# Shaping a nanobody against regulator of ribonuclease activity B

A tryptophan, flanked by glycines on a β-strand, is the landmark of this site on regulator of ribonuclease activity B, from Gammaproteobacteria. Around it lie helical residues and strands rich in acidic side chains.

Target sequence: MYDLTALRQQTDEIIDNLLKDGSDPEALHIIEHHIAHHDFDKLEKLVVDAYKLGYEISEAEEIEDDQGNVLFVCDIVSEVKLNGDIITAQQQELLPLIEKAAAEYEGWGTYFEDPNAEEDEYGDDGEFFDDEDEADFNNAKVH

Starting nanobody (VHH): EVQLVESGGGVVQPGGSLRLSCVASRIIYGNFPMAWYRQTPGNQRDWLATITFGSSTKYADSVKGRFTVSRDNAKNTVYLQMNSLRPEDTALYYCRDRFRSYWGQGTLVTVSS

Folding the sequences together gives this model.
């Protein structure tokens, strides 16, 4: 799972896609590292360590894993330039904590709306916003 | 809120095929695993398949060999190719970032003669 070479290649691909779509790499982006654990107490201890390193922590959510078991998830969040070295350094810092807690690291993501995109009825894609402990992707209704 | 949109459902005869699509909102970028689920009325959603950003896949036993998940990361789109469909595959089909709790409207697949 935690092949740093593969993770860097994926990070570079995500950044390339963002740049192709018009993202400004000098702008600050909200970078979300997605983590999960079956044990809520272990997840809490992990996120306290990440908070001490300077990250923001999202509210934890309860979901079902592939086997139907309860899985607790949250995001370790920062606001940084869109830069592969910076994001890889975050992964190098966070992965030892994630492994120590026996948590799962699922990857990182961010949000970007093309400022030249056509107006559409879906309307909330530039308005990222956690409004509850269970905030999550919902069905995309971009139309 | 960022959302995912499922499409491609419809009515098909047993033994037929359908291809479902899951398009992430144009504002979502990331290397998240994506997953397909289905639900019949009165039942919990069943996990069907997961695909990583690098295109490694896992399948539930009930669909292994009949369903294929794939993704096009440049289009932020995940697909579910469903072959050899059976009446018991009739359900509402959802895609989701594996680490999110929201469910959208889904896309309905009906397999009937």
């Amino acid at each position: 799972m935690y092949d740093l070479t593969a993770l860097r290649q994926q990070t570079d691909e995500i950044i390339d896609n963002l740049l192709k779509d018009g993202s400004d790499p000098e702008a600050l982006h909200i970078i979300e590292h997605h983590i999960a654990h079956h044990d809520f107490d272990k997840l809490e201890k992990l996120v306290v360590d990440a908070y001490k390193l300077g990250y923001e922590i999202s509210e934890a959510e309860e979901i079902e894993d592939d086997q139907g078991n309860v899985l607790f998830v949250c995001d370790i969040v920062s606001e940084v330039k869109l830069n592969g070295d910076i994001i890889t350094a975050q992964q190098q810092e966070l992965l030892p904590l994630i492994e120590k807690a026996a948590a799962e690291y699922e990857g990182w993501g961010t949000y970007f709306e093309d400022p030249n995109a056509e107006e559409d009825e879906y309307g909330d894609d530039g308005e990222f916003f956690d409004d509850e402990d269970e905030a999550d992707f919902n069905n995309a209704k971009v139309h | 809120e960022v959302q995912l949109v499922e499409s491609g459902g419809g009515v098909v005869q047993p033994g037929g095929s359908l291809r479902l699509s899951c398009v992430a909102s144009r504002i979502i970028y990331g290397n998240f695993p994506m997953a397909w689920y289905r639900q019949t009325p009165g039942n919990q959603r069943d996990w069907l398949a997961t695909i990583t950003f690098g295109s490694s896949t896992k399948y539930a036993d009930s669909v292994k060999g009949r369903f294929t998940v794939s993704r096009d990361n440049a289009k932020n789109t995940v697909y579910l190719q469903m072959n050899s469909l059976r009446p018991e595959d009739t359900a509402l089909y959802y895609c989701r970032d594996r680490f999110r709790s929201y469910w959208g409207q889904g896309t309905l697949v009906t397999v009937s003669s």

All structures here were computed, and each verdict reflects a predicted interface rather than a measured affinity. Residues are numbered sequentially along each chain, not by an antibody scheme. Each variant was built on the best design so far and compared with it.

## 1. F32Y and K58S

The binder's F32, in CDR1, rested against target H34, W108 and G109, while K58 in CDR2 only grazed target D66. Replacing both was predicted to destabilize the complex greatly, and the starting design was kept.

No reliable pose emerged. The added hydroxyl may have fitted poorly, or the lysine's charge may have helped near the aspartate, but the pair could not separate these explanations.

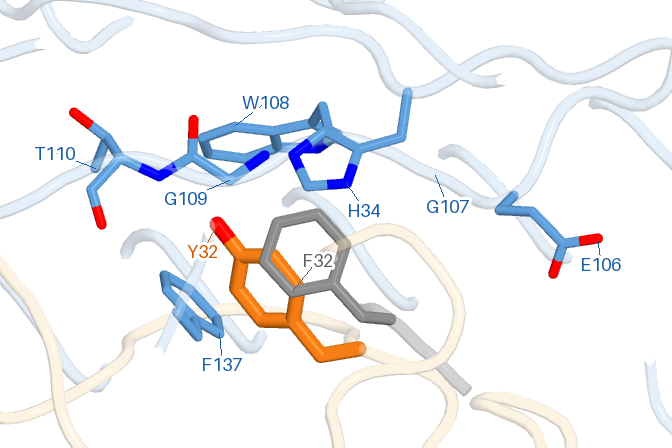
F32Y, laid onto the earlier pose near target H34, W108 and G109, with the old side chain gray, the new one orange and target residues blue. Each close-up shows one of several predicted models, with close polar atoms joined by dashes; some don't hold up in repeat predictions, and the text doesn't count them.

## 2. I28W and Y29F

In CDR1, I28 leaned on target Y111. Its neighbor Y29 packed against target N17, L18, D21 and F112, hydrogen-bonded to D21, and paired its backbone with that of T110. The double mutant ranked far worse and was set aside.

Its placement on the target was uncertain. Phenylalanine lacks the hydroxyl that could bond to D21, and tryptophan is much bulkier than isoleucine, so either mutation could have been responsible.

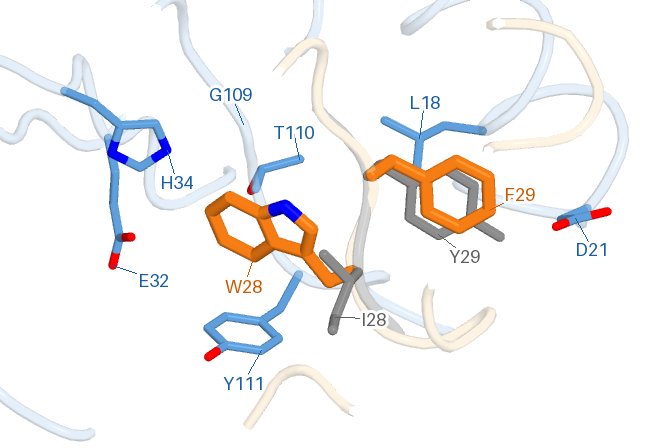
I28W and Y29F, with target L18, D21, T110 and Y111.

## 3. Y29S

This variant changed only the binder's Y29, which contacted both the target helix carrying L18 and D21 and the nearby F112. Serine was predicted to be strongly destabilizing, so tyrosine stayed.

The model found no convincing pose. Serine has a hydroxyl, but is probably too short to reach D21 or replace the ring's packing.

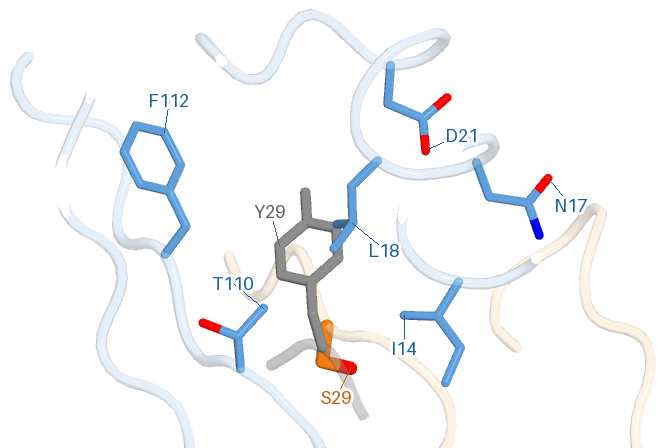
Y29S, with target N17, L18, D21 and F112.

## 4. I27R and D97W

The binder's I27, in CDR1, lay against target Y111, F112 and E113 and shared a backbone hydrogen bond with F112. D97 in CDR3 merely brushed target H34. The variant ranked worse, and neither mutation was retained.

Without a dependable pose, the cause remained open. Arginine might have disturbed the packing on the aromatic residues, or tryptophan might have crowded CDR3.

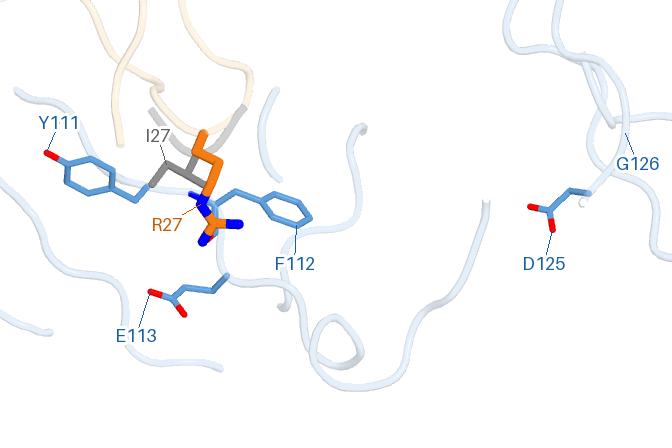
I27R, with target Y111, F112 and E113.

## 5. F99I and S101G

In CDR3, F99 packed against target I35, A36, V73 and E106, and S101 hydrogen-bonded to target E61. Together these mutations were predicted to stabilize the complex, giving a new best design so far.

The pose shifted. I99 settled on target H34 and E106, while G101 made no lasting contact. Elsewhere, binder R26 formed a salt bridge with target D120 and binder F53 reached target Y2 and L7, although binder F32 lost its packing. The smaller side chains may have allowed a better overall fit, but neither could be credited alone.

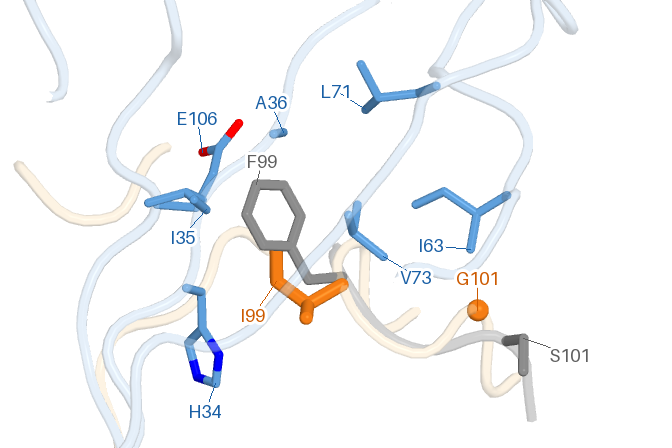
F99I and S101G, with target H34, I35, A36, V73 and E106.

## 6. I27S, P33F and I99F

In CDR1, I27 now touched target Y111 and E113 and kept its backbone bond to F112, while P33 sat against target E106. I99 in CDR3 contacted target H34 and E106. Mutating all three gave a far worse ranking, and the variant was dropped.

It could not be placed with confidence. Phenylalanine at 99 had been compatible with the starting pose, so suspicion also fell on the reduced packing surface at 27 and the loss of proline's rigidity at 33.

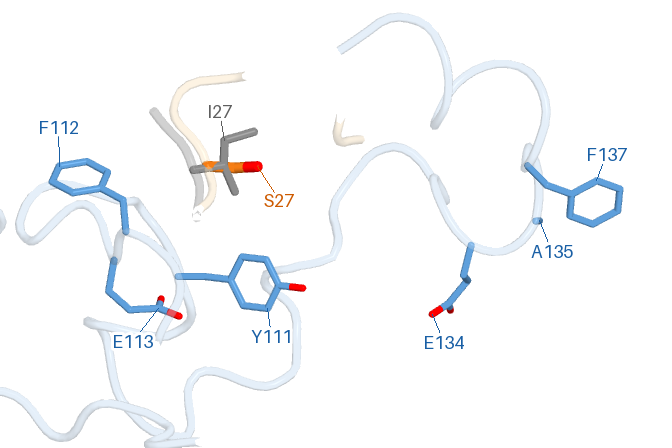
I27S, with target Y111, F112 and E113.

## 7. R26G

The binder's R26, in CDR1, made the salt bridge with target D120. Removing its side chain left the ranking about the same, and the best design so far was unchanged.

G26 only skimmed target F112. Binder F53 gained a backbone hydrogen bond to target Q10, and binder R98 lost its packing on target D66. The D120 salt bridge appeared dispensable, as charge pairs exposed to water often are.

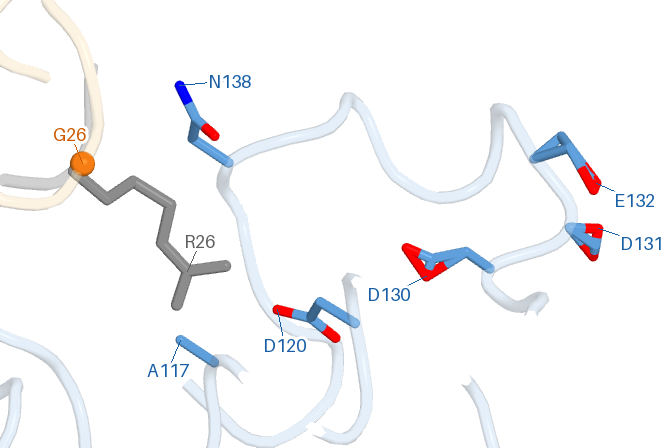
R26G, with target A117, D120 and D130.

## 8. R26N, R98L and G101S

Besides R26 and its bridge to target D120, this variant changed two CDR3 residues: R98, which packed and formed a salt bridge with target D66, and G101, which had no steady partner. It ranked better, and all three mutations were carried forward.

L98 still packed against D66, while N26 and S101 lightly touched target F112 and I63, respectively. The binder's framework W47 traded its contacts with D66 for packing on target Q67. Leucine may have preserved useful contact without the cost of ordering and desolvating an arginine, though its effect was not isolated.

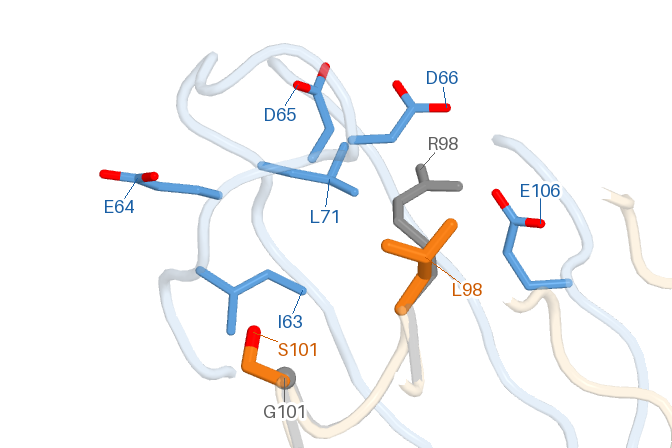
R98L and G101S, with target I63, D65 and D66.

## 9. G30L

The binder's G30, in CDR1, made only glancing contact with target I14, W108 and G109. Leucine here was predicted to destabilize the complex severely and was not kept.

No trustworthy pose was obtained. Glycine probably let the loop pass close to the target strand, or adopt a backbone shape unfavorable to other residues. Sparse contact need not mean spare room.

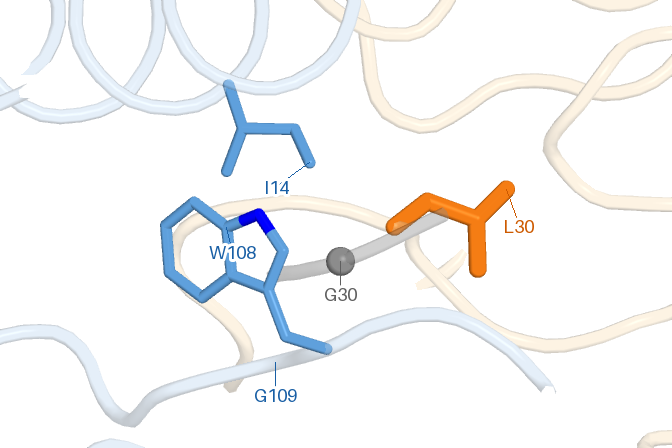
G30L, laid onto the earlier pose beside target I14, W108 and G109.

## 10. Y29L

The binder's Y29 still packed against target N17, L18, D21 and F112 and hydrogen-bonded to D21. With leucine in its place, the design ranked far worse, so tyrosine was retained.

The pose again became uncertain. Neither a small polar residue nor an aliphatic one had substituted for tyrosine, suggesting that the site favored a ring with a hydroxyl at its tip. The earlier phenylalanine variant agreed, although it carried a second mutation.

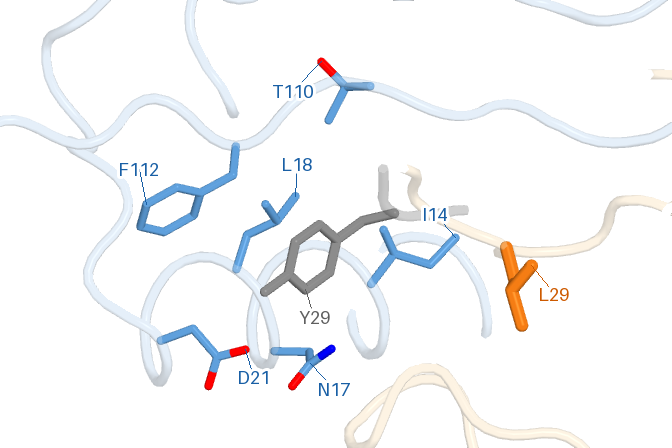
Y29L, laid onto the earlier pose among target N17, L18, D21 and F112.

## 11. F32S

By this stage, the binder's F32 in CDR1 had only faint contact with target H34 and E106. The prediction for serine was a large destabilization, and F32 remained.

The variant had no well-defined pose, and such light contacts did not explain the result. The ring may have supported the shape of CDR1 itself.

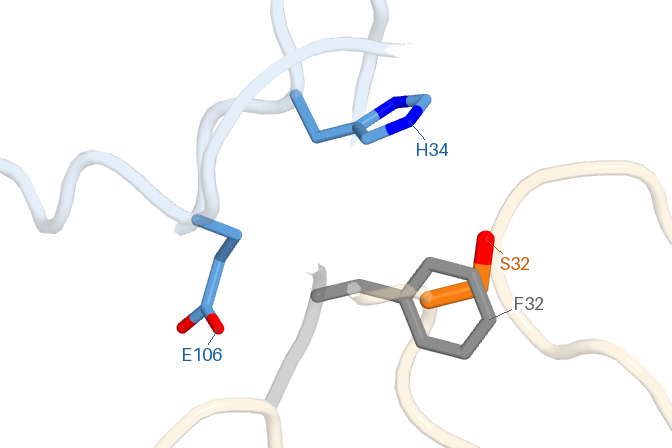
F32S, with target H34 and E106.

## 12. S101D

The binder's S101, in CDR3, grazed target I63. Aspartate ranked about level with serine and was not adopted.

D101 packed against I63, binder W47 regained target D66, and binder F53 packed on target Q10. Meanwhile, binder N31 lost its hydrogen bonds to target Q10 and W108. These changes may have offset one another, or simply mattered little.

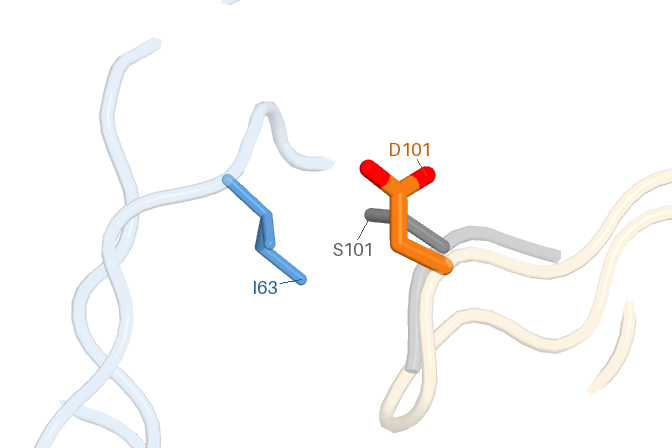
S101D beside target I63, with the old binder laid onto the new pose.

## 13. G54L

The binder's G54, in CDR2, just reached Q10 on a target helix. Leucine was predicted to stabilize the complex, and this variant became the best design so far.

L54 packed against target A6, L7 and Q10, probably covering nonpolar surface that glycine had left open. Binder F32 packed on target H34 again, as did binder W47 on target D66. Binder N31 gave up its hydrogen bonds to target Q10 and W108 and instead packed on Q10, so those bonds seemed expendable.

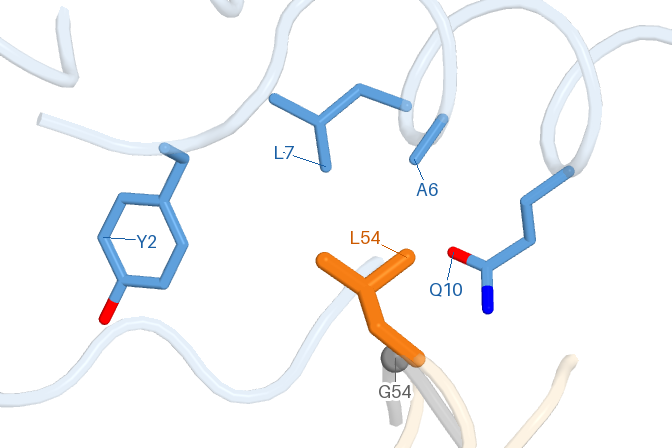
G54L, with target Y2, A6, L7 and Q10.

## 14. F53Y and S101G

In CDR2, F53 nestled among target Y2, L7, Q10, Y105, E106 and G107, with a backbone hydrogen bond to Q10. S101 in CDR3 lightly touched target I63. This pair ranked worse and was discarded.

Y53 kept most of the contacts but lost Y2, and neighboring L54 lost target L7. G101 had no consistent partner. The added hydroxyl may have nudged CDR2 away from the helix, though the glycine could also have contributed.

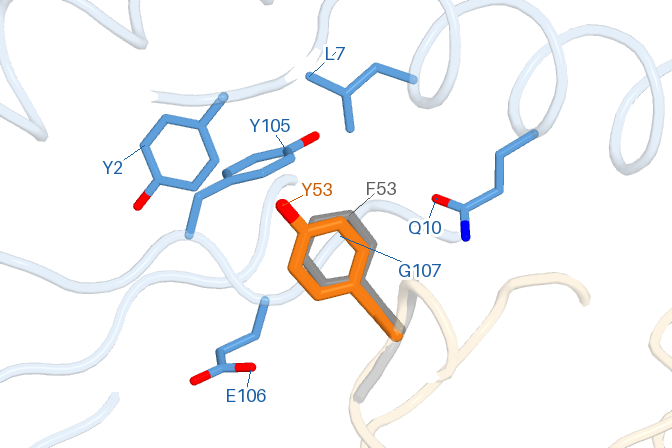
F53Y, with target Y2, L7, Q10 and Y105.

## 15. F53L and L54I

These CDR2 neighbors covered adjoining target surface: F53 from Y2 and L7 across to Y105, E106 and G107, and L54 over A6, L7 and Q10. Changing both was predicted to destabilize the complex markedly, so both were left as they were.

L53 kept its backbone bond to Q10 but no longer packed on Y2, Q10 or E106, and I54 scarcely reached Q10. Binder N31 also lost its packing on Q10. New packing of binder I27 on target Y111 and binder F32 on target G109 did not compensate. Both replacements were hydrophobic, so size and branching were the likely problems.

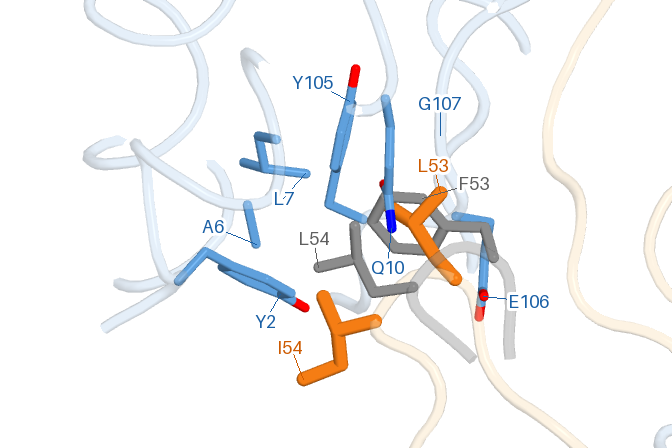
F53L and L54I, with target Y2, A6, L7, Q10 and E106.

## What the target wants from a binder

The best design overall came from variant 13. It carried R26N, G54L, R98L and F99I, ranked far better than the start, and had a confidently predicted interface.

Final sequence: EVQLVESGGGVVQPGGSLRLSCVASNIIYGNFPMAWYRQTPGNQRDWLATITFLSSTKYADSVKGRFTVSRDNAKNTVYLQMNSLRPEDTALYYCRDLIRSYWGQGTLVTVSS

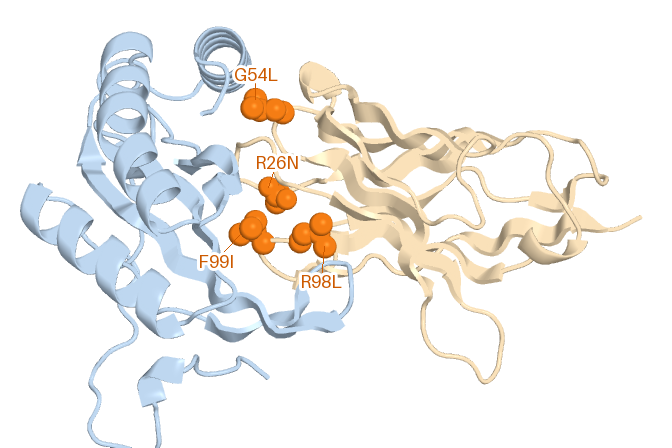
The whole final complex, with the target pale blue, the binder pale orange and side chains that differ from the start as orange spheres.

In CDR1, the predictions favored backbone pairing of binder I27 and Y29 with target F112 and T110. They also favored tyrosine at 29 to pack on target L18 and bond to D21, glycine at 30, and phenylalanine at 32.

In CDR2, they favored phenylalanine at 53 between the target helix and strand, and leucine at 54 over target A6, L7 and Q10. In CDR3, aliphatic residues at 98 and 99 suited target D66, H34 and E106, though both arrived with other mutations. Polar contacts completed the modelled interface, including binder T50 and K58 with target D66 and binder R100 with target E32. Positions 26 and 101 were comparatively tolerant.

The predictions argued against shrinking binder residues 29 or 32, adding bulk at 30, or reshaping the pair at 53 and 54. Acidic as this target is, the higher-ranked designs did without two arginines and were distinguished mainly by well-fitted packing.